Side-chain edits in a minibinder against a plant TIR domain

The target was a TIR domain-containing protein from Mesangiospermae.

Target sequence: MQRLSVPCSKLACTKYLANPTLRNQNPCDIFINHRGIDTKKTISGLLYDRFTRLGLNSFLDSKNLKPGDKLFVEIKAAIKECSAGIAVFSPRYCDSYFCLHELTMLMESKKRVIPIFCDVKPSELCVKDDRTRPAAEIRRFRLALEEAKYTVGLTFDTSNGDWSEFLAKASDAVTKNLLDVEEARLRSINPTYKHIPA

Starting minibinder sequence: SEIEGIAYLFHMGDQAGLRRIVEENGLSIEKDFWEANRDRFSEEDREVIEIILGRLEDILQNEDLDDDEVWLRFLDLLEALIYKFLYGMQ

The predicted pose of the binder on its target:
């Protein structure tokens, strides 16, 4: 009988969630960037619900925006305050100015972004110049997209994939990245820091 | 504002709501906003907005929004327009 192993990412998830100091200092753990008209009733909503059950504070537009909100203000604030982002890349993602603008804000703010390639390959993601976008915006969007799509991430096939396995992998990747972000922050402030207070 | 309301529907993924607004109003909401606020945009953004509006008008006049590919292309352009209105105004 083979001994069950505990993956390293499971330990990172447990450590992050058990430390109130890490979680309480951050009003937004994860910003979920996705194309709302394509994805929100499936992968993005399930990610949000899974992260909520784990005790993470996520921002997803369909869950966190309310009638009466100033959308630009709320989204900009969430991006500025998040610890990390998730970019849910879908086949029509690059046709969305909202998605590309949000991704660009995340990358220009130096946020760690975990890409999820949902029914799409990195080679299929490109910003087209169809004259409905200023040249300067196209350049910024292309830089942000190139950086995000060359980042190691997850792939998922919505037609044939195992949703439960995918959501577990996404949770593990997110919490590991959240710990990495916090450790880097603490090291930059005090390189000799060895203990996270309880 | 009505522009914020359209943006909200995009963020909610509410295609039925977006279709209803287009069927009821055409592009009058967008055109009224543009005429009232045109001077608050850079020259480059004004040029892009005029291109997008022109293409949206062409689709409404010459194509059938009941065709799914036409509708998705219309939504791409409308989203770009709403983006410029919300993020490009000075």
């Amino acid at each position: 009988m083979q001994r069950l192993s505990v993956p390293c990412s499971k330990l990172a998830c447990t450590k992050y969630l058990a430390n109130p100091t890490l979680r309480n200092q951050n009003p937004c753990d994860i910003f979920i960037n996705h194309r709302g008209i394509d994805t929100k009733k499936t992968i993005s909503g399930l990610l949000y619900d899974r992260f909520t059950r784990l005790g993470l504070n996520s921002f997803l537009d369909s869950k966190n925006l309310k009638p009466g909100d100033k959308l630009f203000v709320e989204i900009k604030a969430a991006i500025k305050e998040c610890s990390a982002g998730i970019a849910v890349f879908s086949p029509r993602y690059c046709d969305s100015y909202f998605c590309l603008h949000e991704l660009t804000m995340l990358m220009e703010s130096k946020k760690r972004v975990i890409p999820i390639f949902c029914d799409v390959k990195p080679s299929e993601l490109c910003v087209k110049d169809d004259r409905t976008r200023p040249a300067a915006e196209i350049r910024r969007f292309r830089l942000a997209l190139e950086e995000a799509k060359y980042t190691v991430g997850l792939t998922f096939d919505t037609s044939n994939g195992d949703w439960s396995e995918f959501l577990a992998k996404a949770s593990d990747a997110v919490t590991k990245n959240l710990l990495d972000v916090e450790e880097a922050r603490l090291r930059s402030i005090n390189p000799t820091y060895k203990h996270i207070p309880a | 504002s009505e522009i914020e309301g359209i943006a909200y529907l995009f963020h909610m993924g509410d295609q039925a709501g977006l279709r209803r607004i287009v069927e009821e109003n055409g592009l009058s909401i967008e055109k009224d906003f543009w005429e009232a606020n045109r001077d608050r945009f850079s020259e480059e953004d004004r040029e892009v907005i005029e291109i997008i509006l022109g293409r949206l008008e062409d689709i409404l006049q010459n194509e059938d929004l009941d065709d799914d590919e036409v509708w998705l292309r219309f939504l791409d352009l409308l989203e770009a327009l709403i983006y410029k209105f919300l993020y490009g105004m000075q």

All structures and changes in binding reported here were predicted by computation, and none was measured.

1. Introducing Glu79 to Gln in helix 5 of the binder gave a predicted decline in binding. The glutamate had formed a salt bridge with target Arg35, hydrogen-bonded to Ser96 and rested against Ser96 and Phe98. Glutamine, similar in shape but neutral, kept the Ser96 and Phe98 contacts and added a hydrogen bond to the backbone of target Tyr97, while binder Phe10 came against target Ile37. The salt bridge was lost, however, which suggested that the negative charge was worth more than the new contacts. The starting sequence remained the working design.

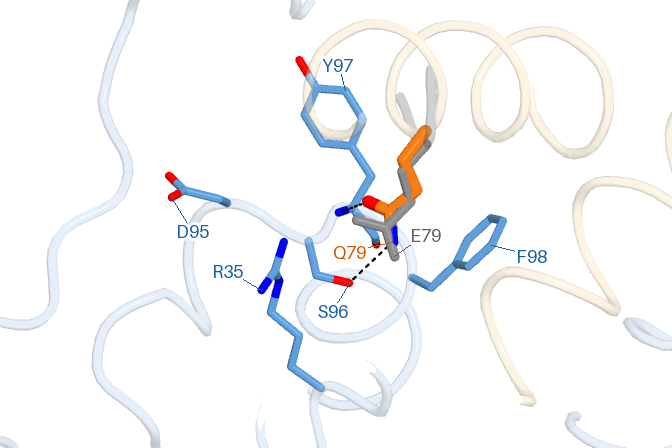
Glu79 to Gln beside target Arg35, Ser96, Tyr97 and Phe98, with the old side chain in gray, the new one in orange and target residues in blue. Only one of the repeated predictions is pictured each time, with dashes for its possible hydrogen bonds; the text counts only contacts that most of the models share.

2. In the Gly13 to Val variant, the binder's modelled hold on the target was much weaker. Gly13 lay in a binder loop and only grazed target Gly36 and Ile37. The variant could not be placed on the target with confidence, so its contacts were unknown. Glycine takes up little room and permits backbone angles that a branched residue resists, so valine may have crowded the target or distorted the loop. The edit was discarded.

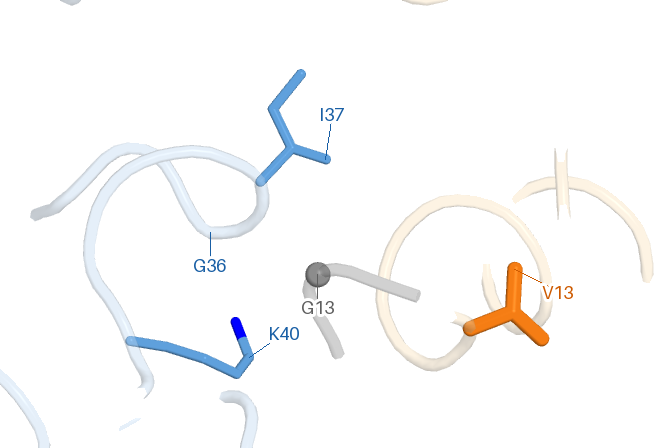
Gly13 to Val, with the variant laid onto the earlier design's pose near target Gly36, Ile37 and Lys40.

3. Changing Gln15 to Val, in helix 2, likely made the binder neither tighter nor looser than the working design. Both side chains lay against target Ile37. The contact appeared to need only some nonpolar surface, which either the glutamine's carbon chain or the valine could supply. Gln15 was retained.

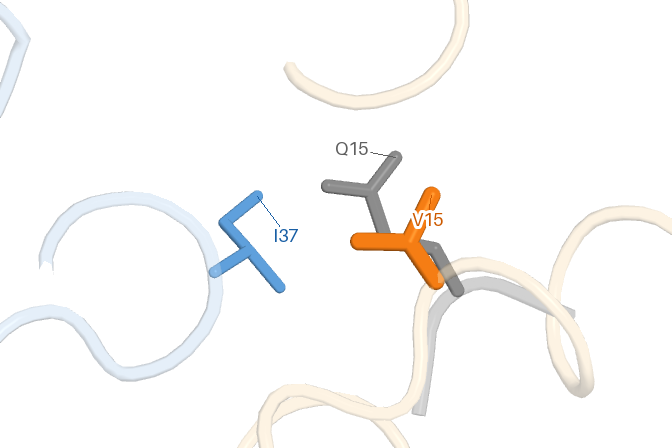
Gln15 to Val beside target Ile37.

4. Introducing Leu86 to Tyr in helix 5 produced no appreciable shift in predicted binding. Leucine had packed against target Phe98. Tyrosine instead reached target Leu71 and Phe72, touching both and hydrogen-bonding to their backbone. Binder Glu4 and Phe10 also gained packing against target Leu71 and Ile37, respectively. The new interactions may simply have offset the loss of a well-matched hydrophobic contact, and the leucine stayed.

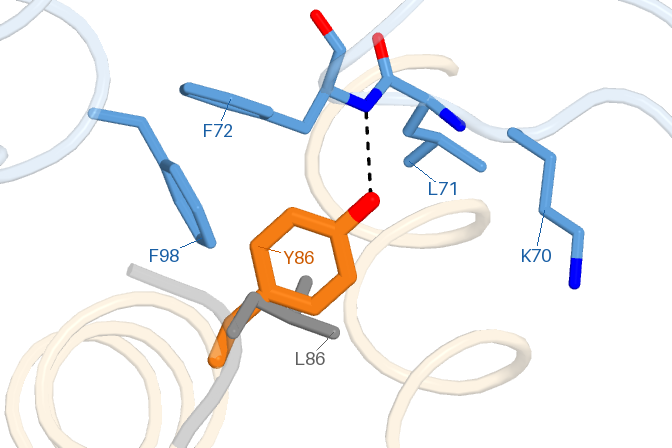
Leu86 to Tyr among target Leu71, Phe72 and Phe98.

5. With Tyr8 changed to Arg in helix 1, the computed hold on the target was essentially unchanged. The tyrosine ring had spread across target Leu65, Lys66, Pro67 and Leu71. Of this packing, arginine kept only that with Pro67, but it donated a hydrogen bond to the Leu65 backbone. Binder His11 meanwhile lost touch with target Leu65 and Ile75. A polar bond to the exposed loop seemed able to stand in for broader packing, though without benefit, and the edit was not adopted.

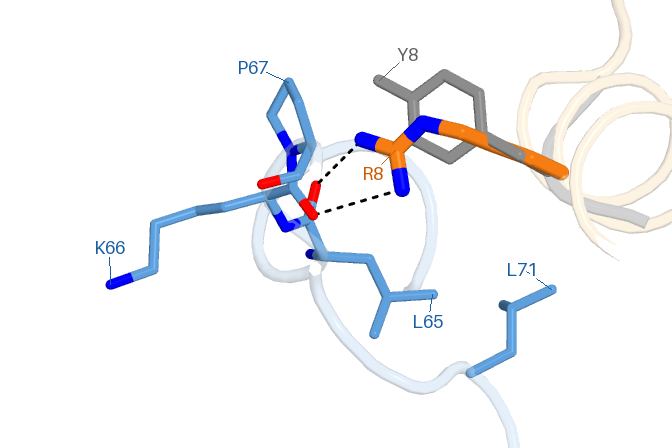
Tyr8 to Arg against target Leu65, Lys66, Pro67 and Leu71.

6. Replacing Glu44 with Tyr, in helix 4, was predicted to make the binder looser than the working design. Glutamate and tyrosine both rested on target Pro134, so the contacts did not explain the decline. One possibility was that a flexible acid suited the approach to this arginine-containing target loop better than a bulky neutral ring. Glu44 was kept.

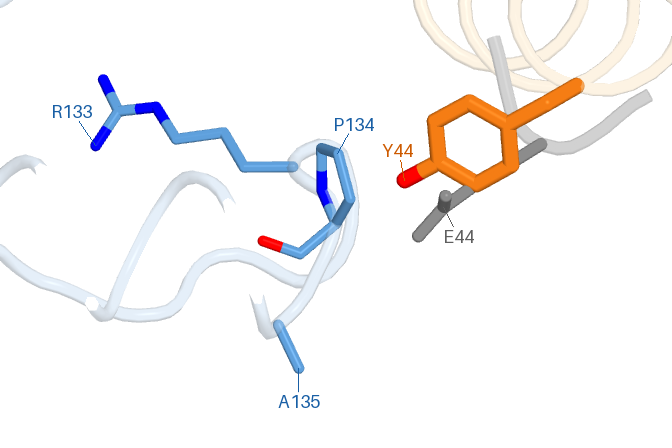
Glu44 to Tyr near target Arg133, Pro134 and Ala135.

7. Introducing Leu77 to Ile in helix 5 brought a large decline in predicted binding. Leucine had only brushed target Thr132, and isoleucine made no lasting contact with the target, although binder Phe10 gained one with target Ile37. These small differences hardly accounted for the outcome. Isoleucine branches closer to the backbone and is less favorable in helices, so it may have disturbed the binder's own packing. The edit was dropped.

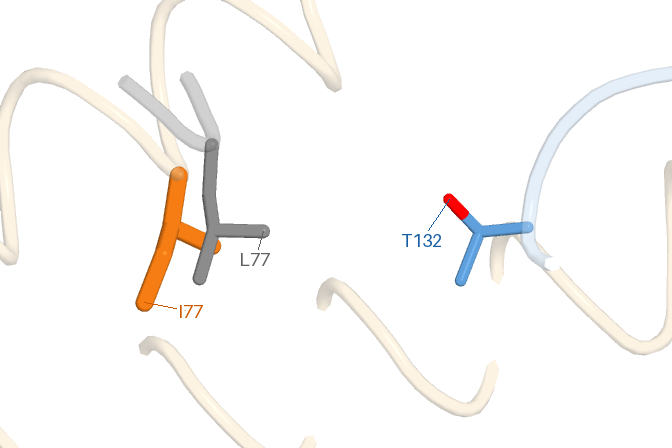
Leu77 to Ile near target Thr132.

8. In the Val48 to Ile variant, altered in helix 4, the modelled hold on the target stayed about the same. Valine had lain against target Thr132 and Pro134, and the longer isoleucine touched Arg133 as well. Binder Arg55 also came close to the like charge of target Arg131. Either that repulsion cancelled a small gain, or extra hydrophobic bulk was of little value against this largely polar loop. The working design did not change.

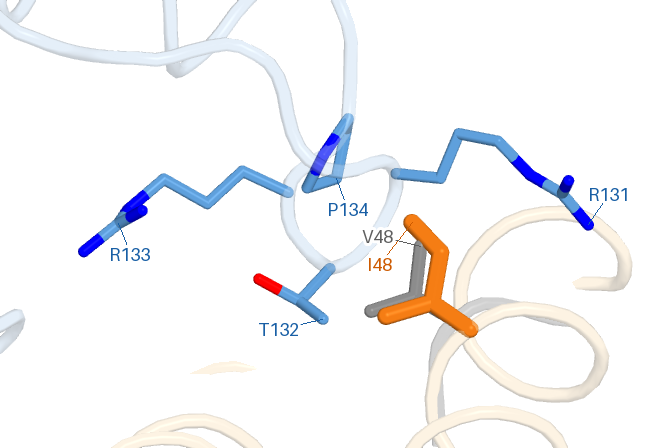
Val48 to Ile beside the target loop from Arg131 to Pro134.

9. Changing Glu44 to Phe likely made the binder far looser than the working design. The ring kept the glutamate's contact with target Pro134 and added one with Arg133, but in helix 1 binder Tyr8 lost target Leu71 and binder His11 lost target Ile75. Those distant losses hinted at a shift in how the binder sat. As with tyrosine, a ring seemed a poor substitute for the acid, and the edit was set aside.

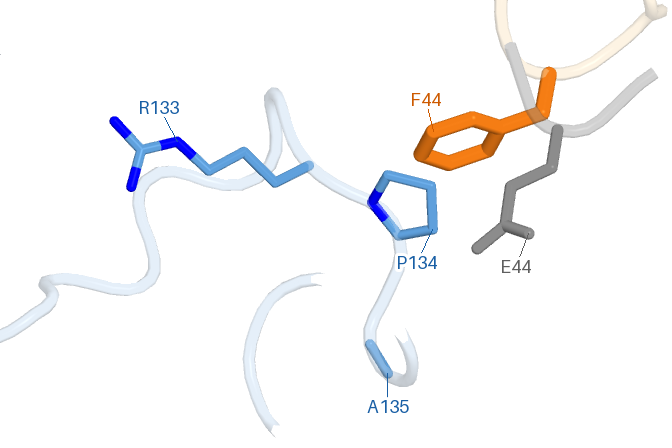
Glu44 to Phe near target Arg133, Pro134 and Ala135.

10. Introducing Ile21 to Val in helix 2 left predicted binding about where it had been. Neither side chain made a persistent contact with the target. The binder apparently tolerated a slightly smaller hydrophobic residue away from the interface, and Ile21 remained in place.

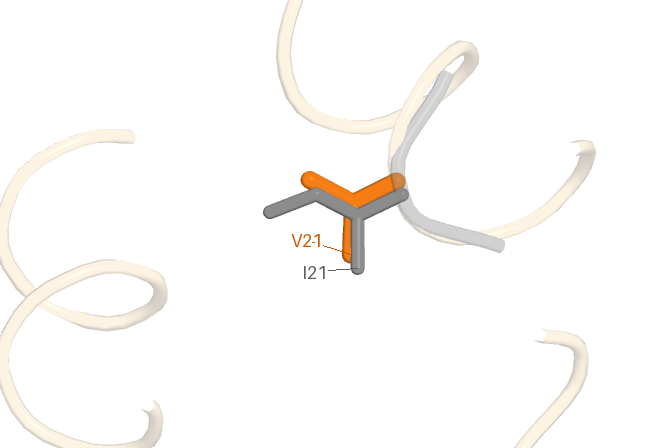
Ile21 to Val, with no target residue close enough to be drawn.

11. With Arg55 changed to His in helix 4, the binder's computed hold was much weaker. Arginine had reached across to hydrogen-bond with the backbone of target Asp130. The shorter, mostly uncharged histidine made no stable target contact, and binder His11 lost its packing against target Ile75. The position appeared to require a long hydrogen-bond donor, so the arginine was kept.

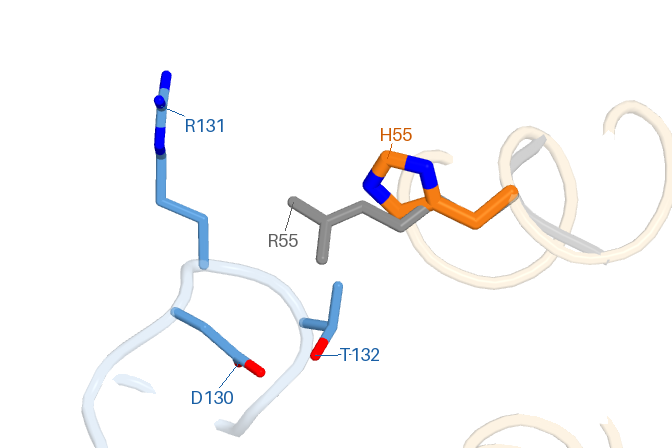
Arg55 to His facing target Asp130, Arg131 and Thr132.

12. Replacing Arg55 with Ala was expected to leave the binder far looser than the working design. Alanine could not form the bond to the backbone of target Asp130 and had no consistent contact of its own, although binder Phe10 picked up target Ile37. Since both a ring and a small, helix-favoring residue fared badly, the likeliest common cause was the loss of arginine's reach and charge. This edit was also discarded.

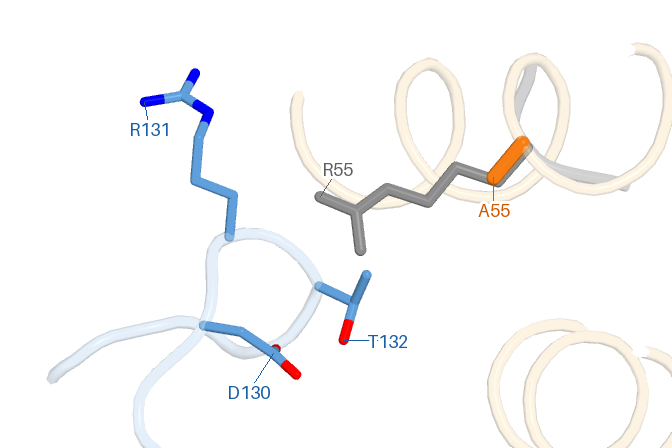
Arg55 to Ala facing target Asp130, Arg131 and Thr132.

13. Introducing Glu44 to Trp led to a decline in predicted binding. Tryptophan lay against target Arg133 in addition to the Pro134 that glutamate had touched. Every aromatic residue tried here had thus fared worse despite equal or wider local contact. The penalty did not follow ring size, since phenylalanine fared worst, so the loss of charge or polarity was a more plausible explanation than bulk alone. Glu44 again stayed.

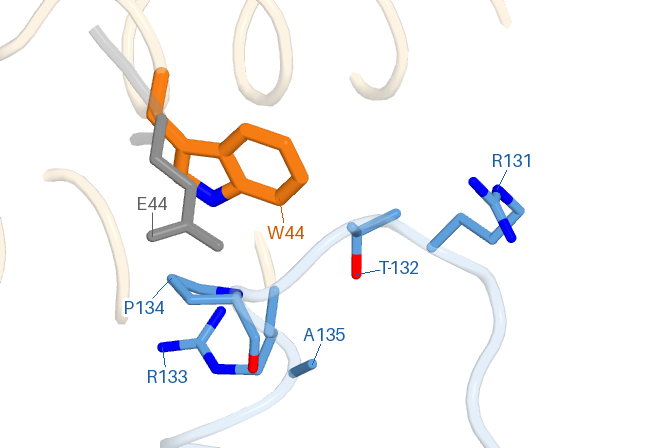
Glu44 to Trp beside the target loop from Arg131 to Ala135.

14. In the Val48 to Ser variant, the modelled hold on the target was stronger. Serine gave up valine's packing against target Thr132 and Pro134 and hydrogen-bonded to the Thr132 backbone instead. Binder Arg55 also settled against that threonine. Taken with the neutral result for isoleucine, this suggested that the loop's exposed backbone was better served by a small polar partner than by more hydrophobic surface. The variant became the working design.

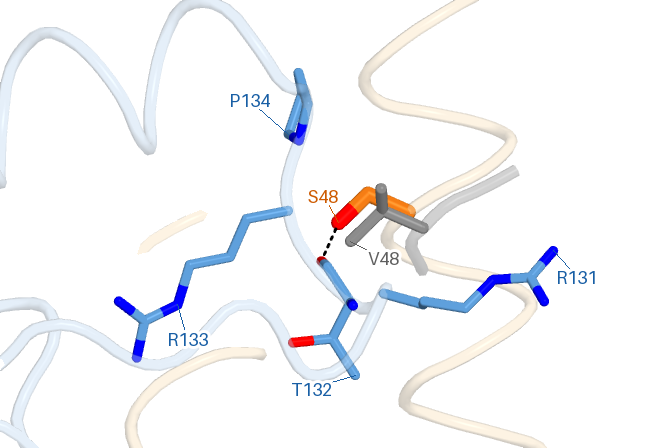
Val48 to Ser beside the target loop from Arg131 to Pro134.

15. Changing Asp45 to Asn, in helix 4, likely left the binder neither tighter nor looser than the new working design. Both residues merely skimmed target Pro134. Elsewhere, binder Tyr83 regained a hydrogen bond to target Glu137, while binder Lys84 lost its packing against target Tyr97. The charge at position 45 seemed to contribute little in this setting, and the aspartate was retained.

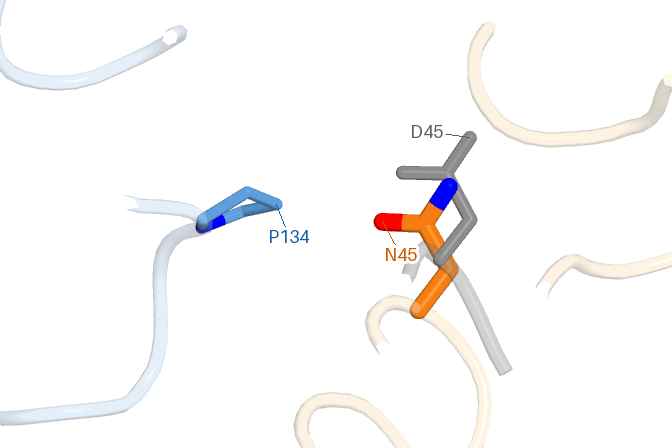
Asp45 to Asn near target Pro134.

16. Introducing Lys84 to Asn in helix 5 gave a large improvement in predicted binding. Lysine had rested on target Tyr97 and formed a salt bridge with Glu137. Asparagine instead hydrogen-bonded to the backbone of target Thr132 and to Arg133, against which it also packed. Binder Asp45 now formed a salt bridge with target Arg133, and binder Ser48 moved its hydrogen bond to the backbone of target Arg131 while packing against Thr132. Binder Glu4 lost its bond to the backbone of target Leu71, and binder Arg55 its packing against target Thr132. A short neutral amide in place of a long cation plausibly let the target's Arg133 settle between the binder's helices 4 and 5, more than repaying the lost salt bridge. The edit was carried forward.

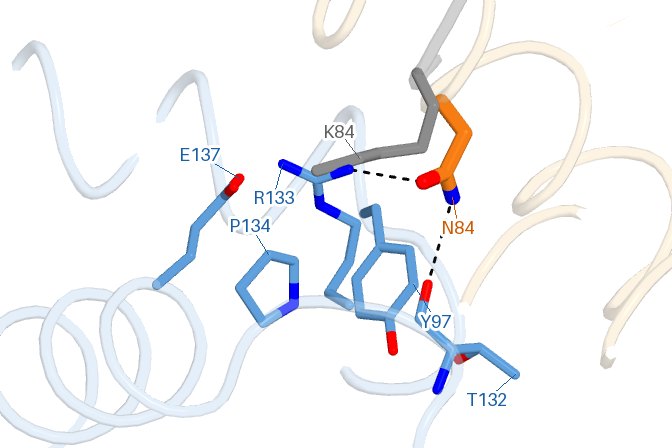
Lys84 to Asn among target Tyr97, Thr132, Arg133, Pro134 and Glu137.

The best design overall combined Val48 to Ser with Lys84 to Asn. It was predicted to bind far better than the starting sequence, and its interface was modelled with confidence.

Final minibinder sequence: SEIEGIAYLFHMGDQAGLRRIVEENGLSIEKDFWEANRDRFSEEDRESIEIILGRLEDILQNEDLDDDEVWLRFLDLLEALIYNFLYGMQ

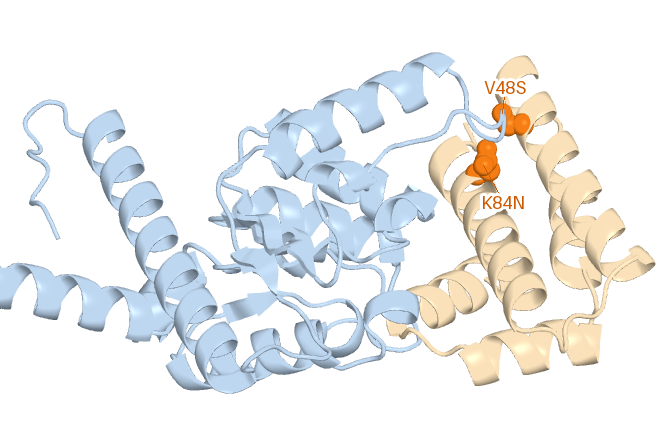
The whole final complex, with the target in pale blue, the binder in pale orange and the side chains that differ from the start as orange spheres.

The predictions favored a binder that paired a hydrophobic center with well-placed polar contacts. Binder Ile82, Tyr83, Leu86, Tyr87 and His11 gathered around target Phe98, with Tyr83 also bonding to target His101 and Glu137, although of these only position 86 was varied. Beside this center, an acid was preferred at binder position 79, where it joined Asp76 in pairing with target Arg35. Along the target loop from Asp130 to Pro134, the models favored a long arginine at binder position 55, a small hydroxyl at 48 and a neutral amide at 84. With that amide present, binder Asp45 paired with target Arg133.

The predictions argued against aromatic rings in place of binder Glu44, shorter residues at 55 and removal of the charge at 79. They also disfavored branched replacements for binder Gly13 and Leu77, even though these residues scarcely met the target. Binder positions 8, 15, 21 and 86 tolerated the substitutions tried but gained nothing from them. The computed gains came from offering hydrogen-bond partners to the target's loop around Thr132 and Arg133, whereas larger hydrophobic side chains against that loop never helped.